Client: What surface does this nanobody cover on its target, a DUF4143 domain-containing protein?

The target: MKKFERLYEIAKVLSEKTYGFLDIKGPGIGNYATNQFIAALRAQAIEEFGEDYSERNICGPNSLAVDFYFPDEGVIVEVALGLKNPNTEYEKDILKAIMAKDLGSKVEKLVFITKPGGAKKCNQPGRIAVKQWLLSANQIEMEVLDL

The starting binder: EVQLLESGGGLVQPGGSLRLSCAASGFTFRYNTISWVRQAPGKGPEWVSGIYGWTGKTYYADSVQGRFTISRDNSKNTLYLQMNSLRAEDTAVYYCARTVLLISGGRVVGVRFKSRGQGTLVTVSS

The predicted pose of the binder on its target:
């Protein structure tokens, strides 16, 4: 089992134990619950792995950090909970993975952790074309994991 | 296929000791969090102790702290539970299980069970 797979298992348990988390809708309230979820996930990951793999700034100076990076596995994990809805997180996180690889980090896989429906949304023709391009042009595999 | 096989159960007097073993296969033993879970007659499952795969850090339920010791041998894919100072209330079927543990303040605050073995019976009786 790889660390990113274990991180996903932790995230699933956290989403289940946070009563009503997957049912939260609307702006404001969803943002607070999302921030609390990510903070709890970081804390559990540190306890599980004994090291902090979160908030890694591998995309260059003054760039946005990735949510998690496992250098020994070559995996970036992004917690993008709203992928089933219109948003810009999908494209932004893809760009971060490409930038990190171009700057010399080992990046072989980009994993999204998202709420249910996100994987299906990301397999629609427009989004699947970007996934296929990411693999063929940048040698980065993408996986979308629903909570 | 994931397999977990518990052994070492039996009848023991109060104050006695037993050592349980769990032989594991079909997964990367070293990196899985593995726990002992027990189920007393007519009761629901109770988490007893766990060991983290990545760190090897150990955790115990309050009811067994100081009496039970969890350990593992990664070269043999085997989990152990040394049970000392046994009490009648320790009577249960003991299972080893792959688990996810949630920790807060150095304590286990949540457990999710993934897979478990068939169990081994421990009876503590005069």
């Amino acid at each position: 089992m790889k660390k990113f797979e274990r991180l996903y298992e932790i995230a699933k348990v956290l989403s289940e134990k946070t009563y009503g988390f997957l049912d939260i809708k609307g702006p404001g309230i969803g943002n607070y619950a999302t921030n609390q979820f990510i903070a709890a996930l970081r804390a559990q990951a540190i306890e599980e792995f004994g090291e902090d793999y979160s908030e890694r700034n591998i995309c260059g100076p003054n760039s946005l950090a990735v949510d998690f990076y496992f250098p020994d596995e070559g995996v970036i994990v992004e917690v993008a909970l709203g992928l089933k809805n219109p948003n810009t997180e999908y494209e932004k996180d893809i760009l971060k993975a490409i930038m990190a690889k171009d700057l010399g980090s080992k990046v072989e896989k980009l994993v999204f952790i998202t709420k249910p429906g996100g994987a299906k949304k990301c397999n629609q023709p427009g989004r699947i074309a970007v996934k296929q391009w990411l693999l063929s042009a940048n040698q980065i595999e993408m996986e979308v994991l629903d909570l | 296929e994931v397999q977990l096989l518990e052994s070492g159960g039996g009848l023991v007097q109060p104050g006695g000791s037993l050592r349980l073993s769990c032989a594991a296969s079909g997964f990367t033993f070293r990196y899985n969090t593995i726990s002992w879970v027990r189920q007393a007659p007519g009761k629901g499952p109770e988490w007893v102790s766990g060991i983290y795969g990545w760190t090897g850090k150990t955790y115990y339920a309050d009811s067994v702290q100081g009496r039970f010791t969890i350990s593992r041998d990664n070269s043999k894919n085997t989990l152990y539970l040394q049970m000392n100072s046994l009490r009648a209330e320790d009577t249960a079927v003991y299972y080893c299980a792959r688990t996810v543990l949630l920790i807060s303040g150095g304590r286990v605050v949540g457990v999710r069970f993934k897979s478990r073995g068939q169990g081994t019976l421990v009876t503590v009786s005069s």

Consultant: A mostly helical surface in two parts. One runs from target Lys3 to Lys17, with charged side chains around the hydrophobic Ile10, Val13 and Leu14. The other includes Gln44, Glu47, Glu48 and Phe49. Numbering is sequential along each chain, with no antibody scheme. Every structure and outcome here is computed, and none rests on a binding measurement.

Client: Each mutant builds on the running best, initially the starting binder. What does Trp54→Asp do in CDR2?

Consultant: It makes a poorer predicted binder. Trp54 lies against target Lys3, Glu48 and Phe49, whereas the mutant cannot be placed reliably. A small acid probably cannot replace the broad surface of the ring.

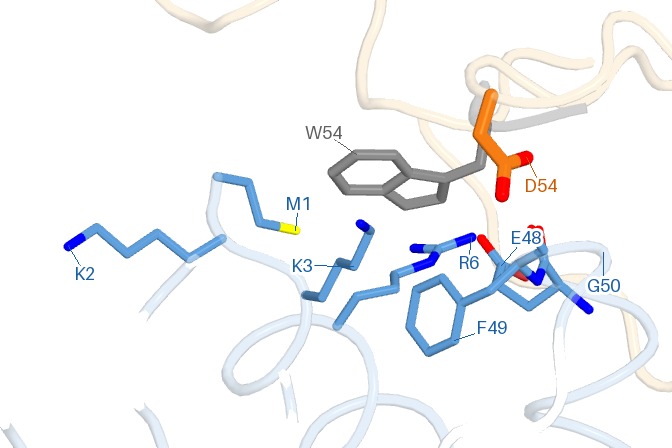
Trp54→Asp overlaid on the earlier pose, with the old side chain gray, the new one orange, and target residues including Lys3, Glu48 and Phe49 blue. Throughout, dashed lines are the polar contacts of just the one model drawn; a bond that most other predictions lack is treated as absent in the text.

Client: And Tyr31→Ile + Trp54→Leu + Val100→His + Leu102→Thr?

Consultant: This is a poorer predicted binder, with no dependable binding geometry. Tyr31 has no steady contact to lose, but Val100 covers target Ile10 and Val13, and Leu102 reaches Val13, Leu14, Lys17 and Gln44. Making both polar while removing the Trp54 ring plausibly costs hydrophobic packing, though no single substitution can be blamed.

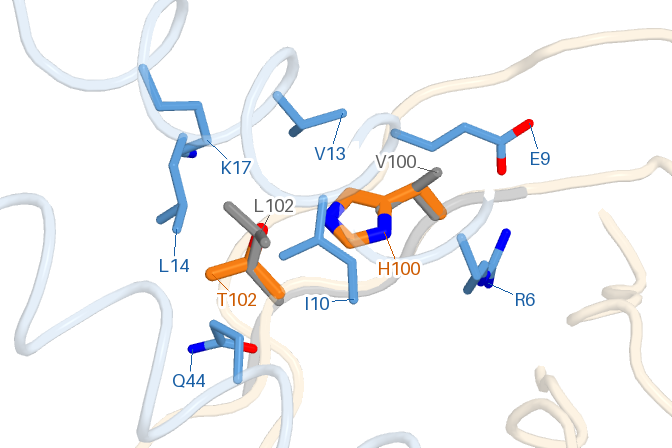
Leu102→Thr and Val100→His on the earlier pose, beside target Ile10, Val13 and Leu14.

Client: What about Tyr59→Trp + Thr99→Val + Leu102→Lys + Arg112→Gly?

Consultant: Predicted binding is poorer, and the mutant's position is uncertain. In the running best, Tyr59 hydrogen-bonds to target Glu47, the Thr99 backbone bonds to Arg6, and Arg112 pairs with Glu16. Lysine at 102 would also bring positive charge near target Lys17. These effects cannot be separated.

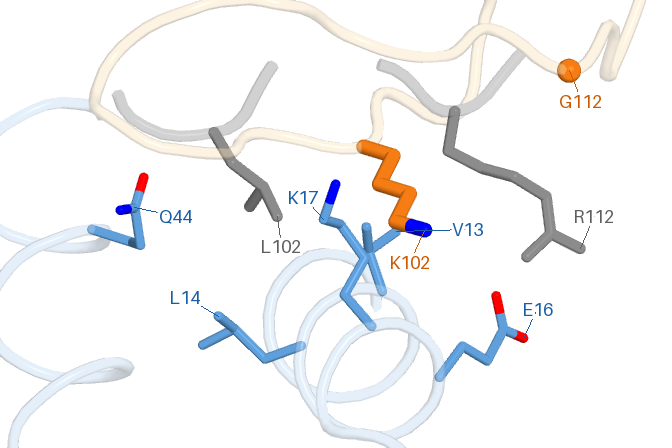
Leu102→Lys and Arg112→Gly on the earlier pose, near target Val13, Glu16 and Lys17.

Client: How does Tyr31→Lys + Thr33→Ala + Thr99→His + Lys114→Val fare?

Consultant: It is a poorer predicted binder, and no trustworthy complex emerges. Alanine lacks the hydroxyl that links Thr33 to target Arg6 and Glu48, and valine cannot keep the Lys114 salt bridge to target Glu9. Either loss may matter, as may the other substitutions.

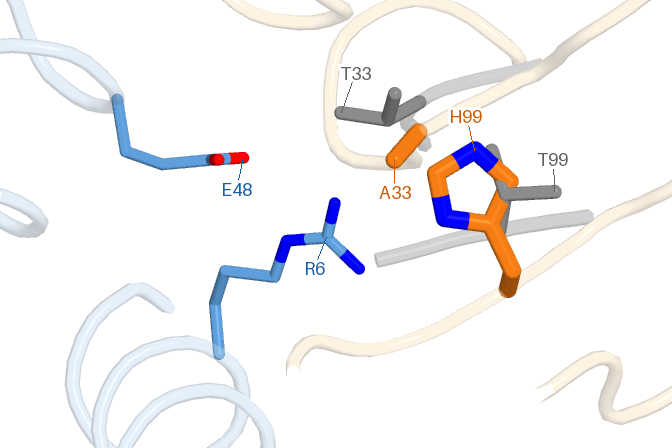
Thr33→Ala and Thr99→His on the earlier pose, with target Arg6 and Glu48.

Client: And Val100→Asn alone, in CDR3?

Consultant: The result is a poorer predicted binder whose placement is unresolved. Valine rests on target Ile10 and Val13, which would offer a polar amide little in return for shedding its water.

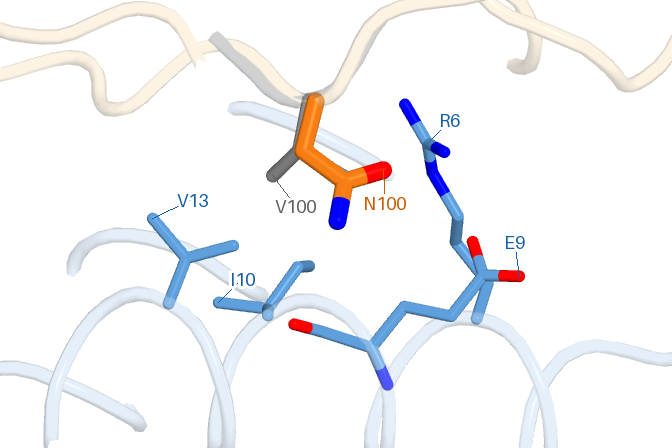
Val100→Asn on the earlier pose, facing target Ile10 and Val13.

Client: What happens with Gly110→Asp?

Consultant: It is a better predicted binder and becomes the running best. This CDR3 glycine only grazes target Lys17, while aspartate lies against it and forms a salt bridge. Giving that lysine an opposite charge is the likely benefit.

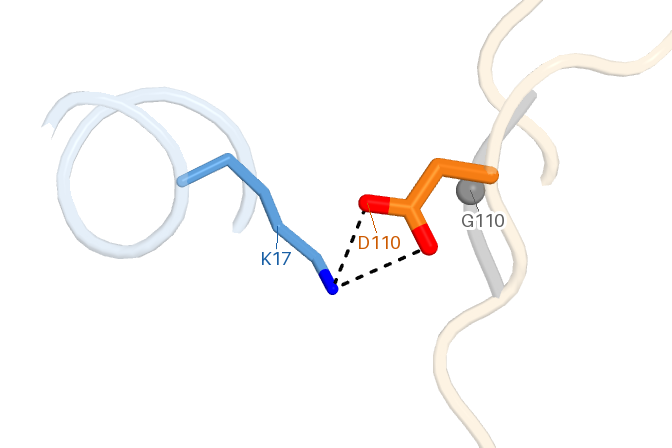
Gly110→Asp beside target Lys17.

Client: What about Tyr31→Asp in CDR1?

Consultant: That gives a poorer predicted binder. Tyrosine just brushes target Met1, and Asp31 gains a backbone hydrogen bond to target Arg6. However, binder Thr99 loses its own bond to Arg6, and binder Thr28 loses one to the Met1 backbone. The trade appears unfavorable in this setting.

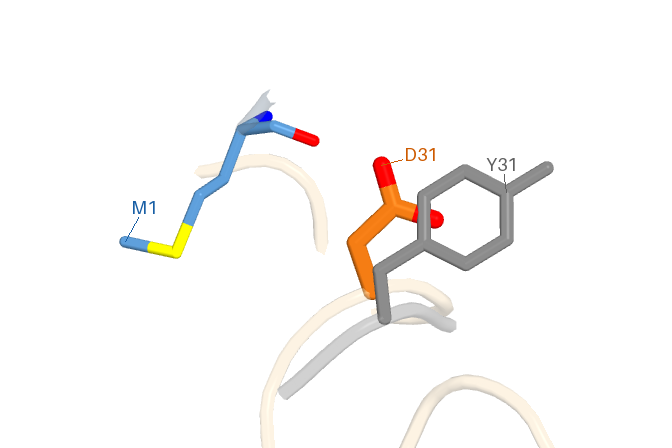
Tyr31→Asp near target Met1.

Client: And Val100→Ile?

Consultant: Predicted binding is about the same, so valine stays. Packing shifts from target Ile10 and Val13 to Glu9 and Val13. The larger hydrophobic side chain seems to be tolerated, moving the contact without improving it.

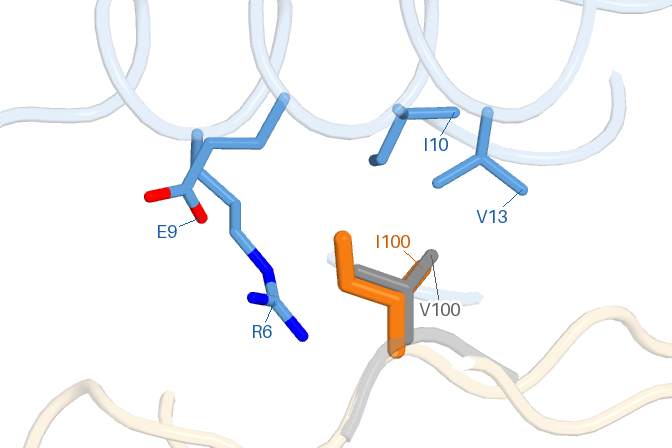
Val100→Ile among target Glu9, Ile10 and Val13.

Client: How about Ile103→Val, also in CDR3?

Consultant: This mutant is a better predicted binder and is carried forward. Both residues hydrogen-bond through their backbone to target Gln44 and sit against Glu47, so the contacts do not explain the gain.

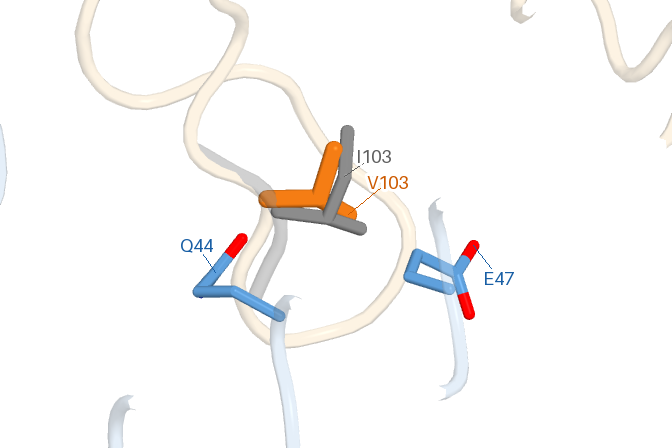
Ile103→Val with target Gln44 and Glu47.

Client: What does Trp54→Glu + Val103→Pro + Arg112→Leu + Lys114→Tyr give?

Consultant: A far poorer predicted binder, with no credible fit to the target. It removes the ring that meets target Lys3, Arg6 and Phe49, along with the charges that pair with Glu16 and Glu9. Proline also constrains the backbone and lacks an amide hydrogen, which could disturb the bond to target Gln44. Each substitution's share is unknown.

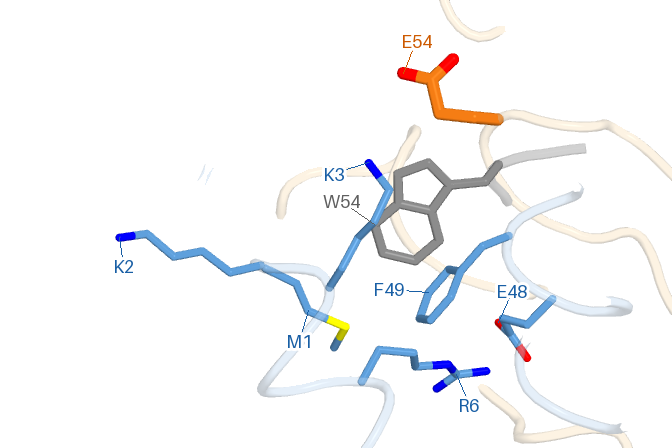
Trp54→Glu on the earlier pose, near target Lys3, Arg6 and Phe49.

Client: And Thr55→Ser in CDR2?

Consultant: Serine makes a better predicted binder, now the running best. Threonine simply leans on target Phe49. Serine keeps that contact, hydrogen-bonds to the backbone of target Glu47 and Glu48, and adds a backbone-to-backbone bond with Glu48. Dropping the methyl group may let the loop settle closer to this helix end.

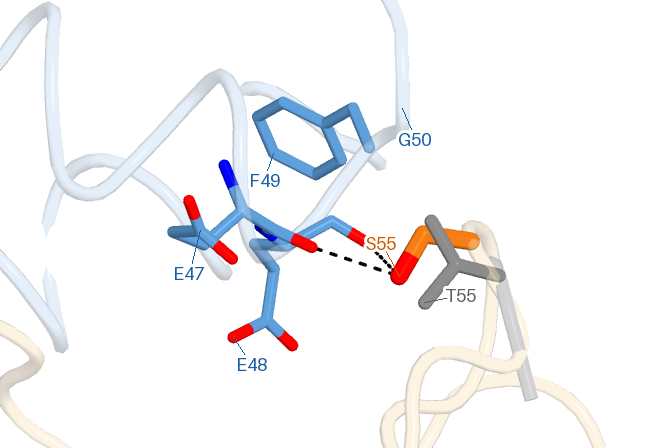
Thr55→Ser beside target Glu47, Glu48 and Phe49.

Client: What about Tyr52→Asn, in the same loop?

Consultant: It is a poorer predicted binder. The tyrosine ring spans target Glu47 and Glu48. Asparagine instead bonds to the Glu47 backbone, and binder Trp54 loses touch with Glu48. The new hydrogen bond apparently does not repay the lost packing.

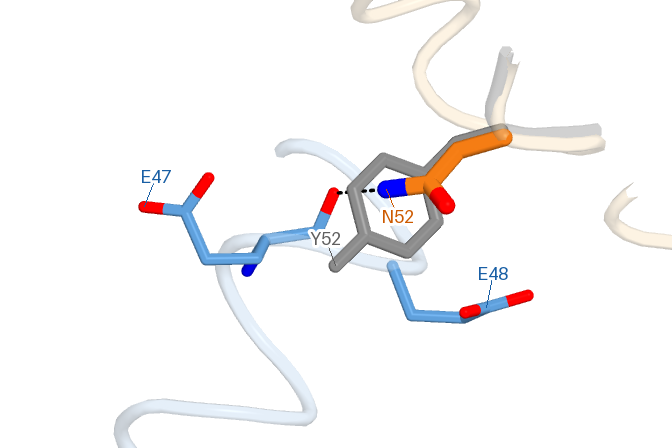
Tyr52→Asn against target Glu47 and Glu48.

Client: How does Val100→Ile behave with Val103 and Ser55 in place?

Consultant: Predicted binding is again essentially unchanged, and valine is kept. Isoleucine makes the same shift from target Ile10 toward Glu9. Target Arg6 also swaps hydrogen-bond partners, from binder Thr33 and Thr99 to Tyr31 and Asn32, in what looks like an even exchange.

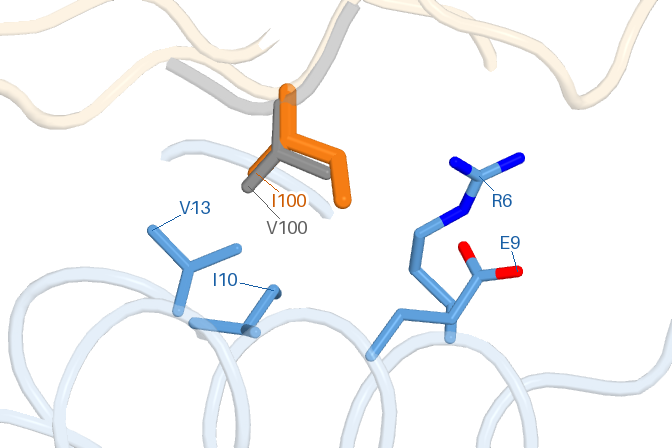
Val100→Ile with target Arg6, Glu9, Ile10 and Val13.

Client: And Thr28→Met in CDR1?

Consultant: Methionine yields a poorer predicted binder. Either residue makes only glancing contact with target Met1, so the interface offers no clear reason.

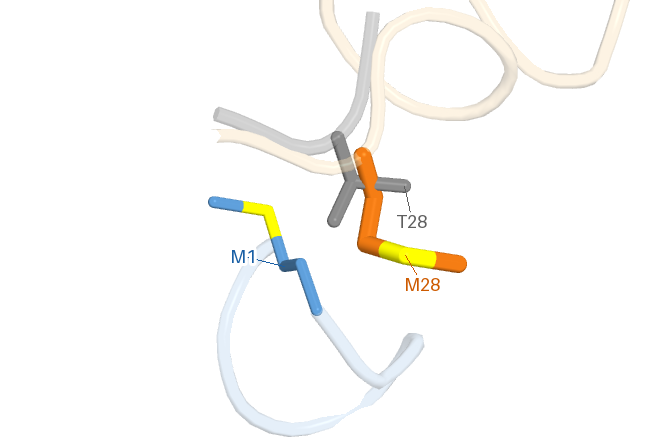
Thr28→Met near target Met1.

Client: What does Arg112→His do in CDR3?

Consultant: It gives a comparable predicted binder, and the running best stands. Histidine keeps the contact with target Val13 but gives up the salt bridge to Glu16, suggesting that this charge pair contributes little.

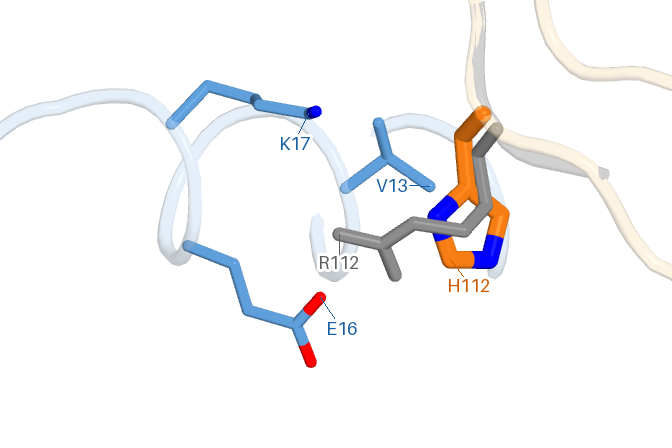
Arg112→His beside target Val13, Glu16 and Lys17.

Client: And Trp54→Glu by itself?

Consultant: That is a far poorer predicted binder. Here tryptophan touches target Met1, Lys2, Lys3, Arg6, Glu48 and Phe49. Glutamate forms salt bridges with Lys3 and Arg6 and still meets Phe49, and binder Tyr31 gains contact with Arg6. But the wider packing goes, as do hydrogen bonds from binder Thr33 and Thr99 to Arg6 and from Ser55 to the Glu48 backbone. Matching charges seems no substitute for a ring that bridges both parts of the site.

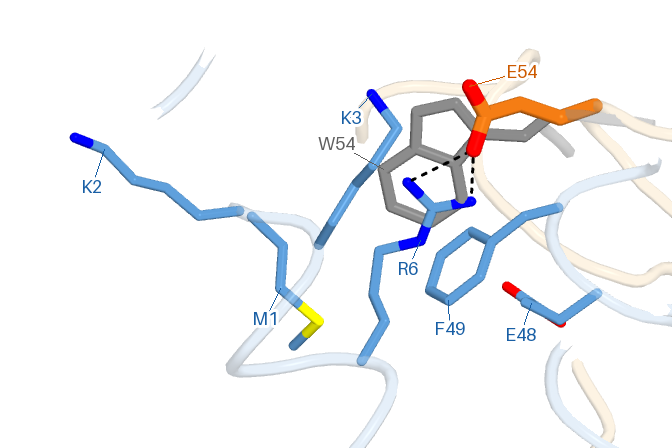
Trp54→Glu among target Lys3, Arg6, Glu48 and Phe49.

Client: What about Tyr31→Asp + Val100→Ile + Arg112→His + Phe113→Tyr?

Consultant: Together they make a better predicted binder, and all are carried forward. Asp31 bonds through its backbone to target Arg6, Ile100 lies on Glu9 and Val13, and His112 retains Val13 without the Glu16 salt bridge. Position 113 has no steady target contact before or after. Elsewhere, binder Thr33 loses its bond to Arg6, Trp54 its contact with Lys2, and Ser55 a bond to the Glu48 backbone.

These contacts do not explain the gain. Singly, on earlier designs, Asp31 is unfavorable and Ile100 and His112 are neutral. Tyr113 never appears alone, so it cannot take the credit either.

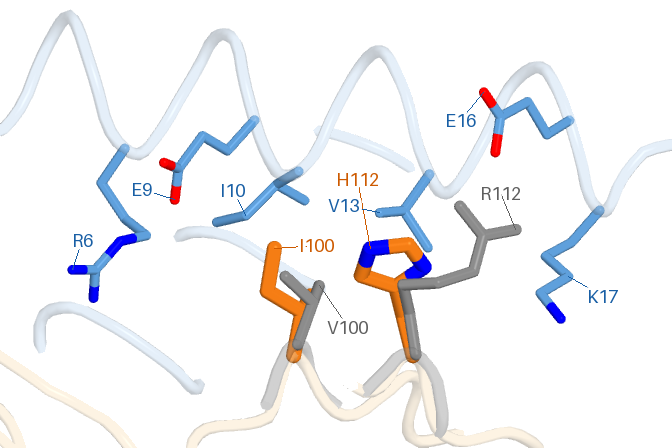
Val100→Ile and Arg112→His with target Glu9, Val13 and Glu16.

Client: And His112→Ser?

Consultant: Predicted binding stays about level, so histidine remains. Serine still touches target Val13, though binder Ile100 loses contact with Glu9. Position 112 seems to accept quite different side chains.

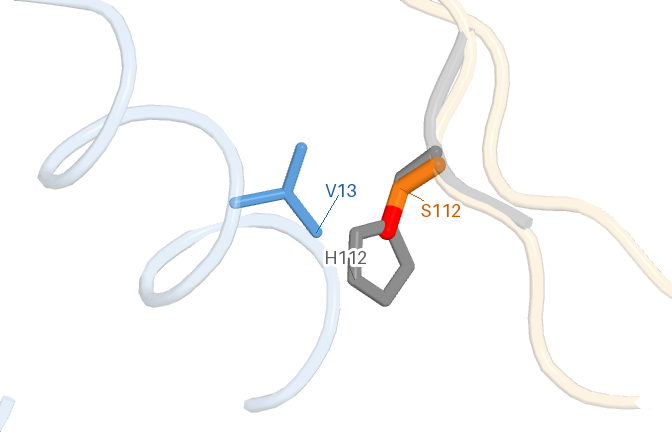
His112→Ser beside target Val13.

Client: Which design comes out best overall?

Consultant: The one carrying Tyr31→Asp + Thr55→Ser + Val100→Ile + Ile103→Val + Gly110→Asp + Arg112→His + Phe113→Tyr. It is a far better predicted binder than the start, with a confidently modelled interface.

Its sequence: EVQLLESGGGLVQPGGSLRLSCAASGFTFRDNTISWVRQAPGKGPEWVSGIYGWSGKTYYADSVQGRFTISRDNSKNTLYLQMNSLRAEDTAVYYCARTILLVSGGRVVDVHYKSRGQGTLVTVSS

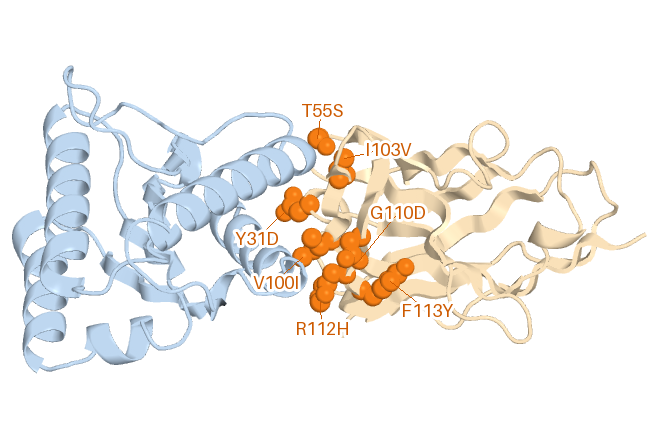
The whole final complex, with the target pale blue, the binder pale orange, and side chains that differ from the start as orange spheres.

Client: So what does this target want from a binder?

Consultant: In CDR2, the predictions favor aromatic packing: Trp54 across target Lys3, Arg6, Glu48 and Phe49, and Tyr52 over Glu47 and Glu48. Beside them, they favor a small serine at 55 that can bond to the target backbone.

In CDR3, they favor valine or isoleucine at 100 against target Val13, valine over isoleucine at 103, and aspartate at 110 facing Lys17. Position 112 is permissive. The best design also keeps Leu102 on target Val13, Lys57 and Tyr59 at Glu47, Thr33 at Glu48, and Lys114 at Glu9, although no single substitution tests these.

The predictions argue against an acid at 54, even one that forms salt bridges, and against asparagine at 52 or 100. On this surface, they favor adding polar contacts while keeping the aromatic and hydrophobic packing intact.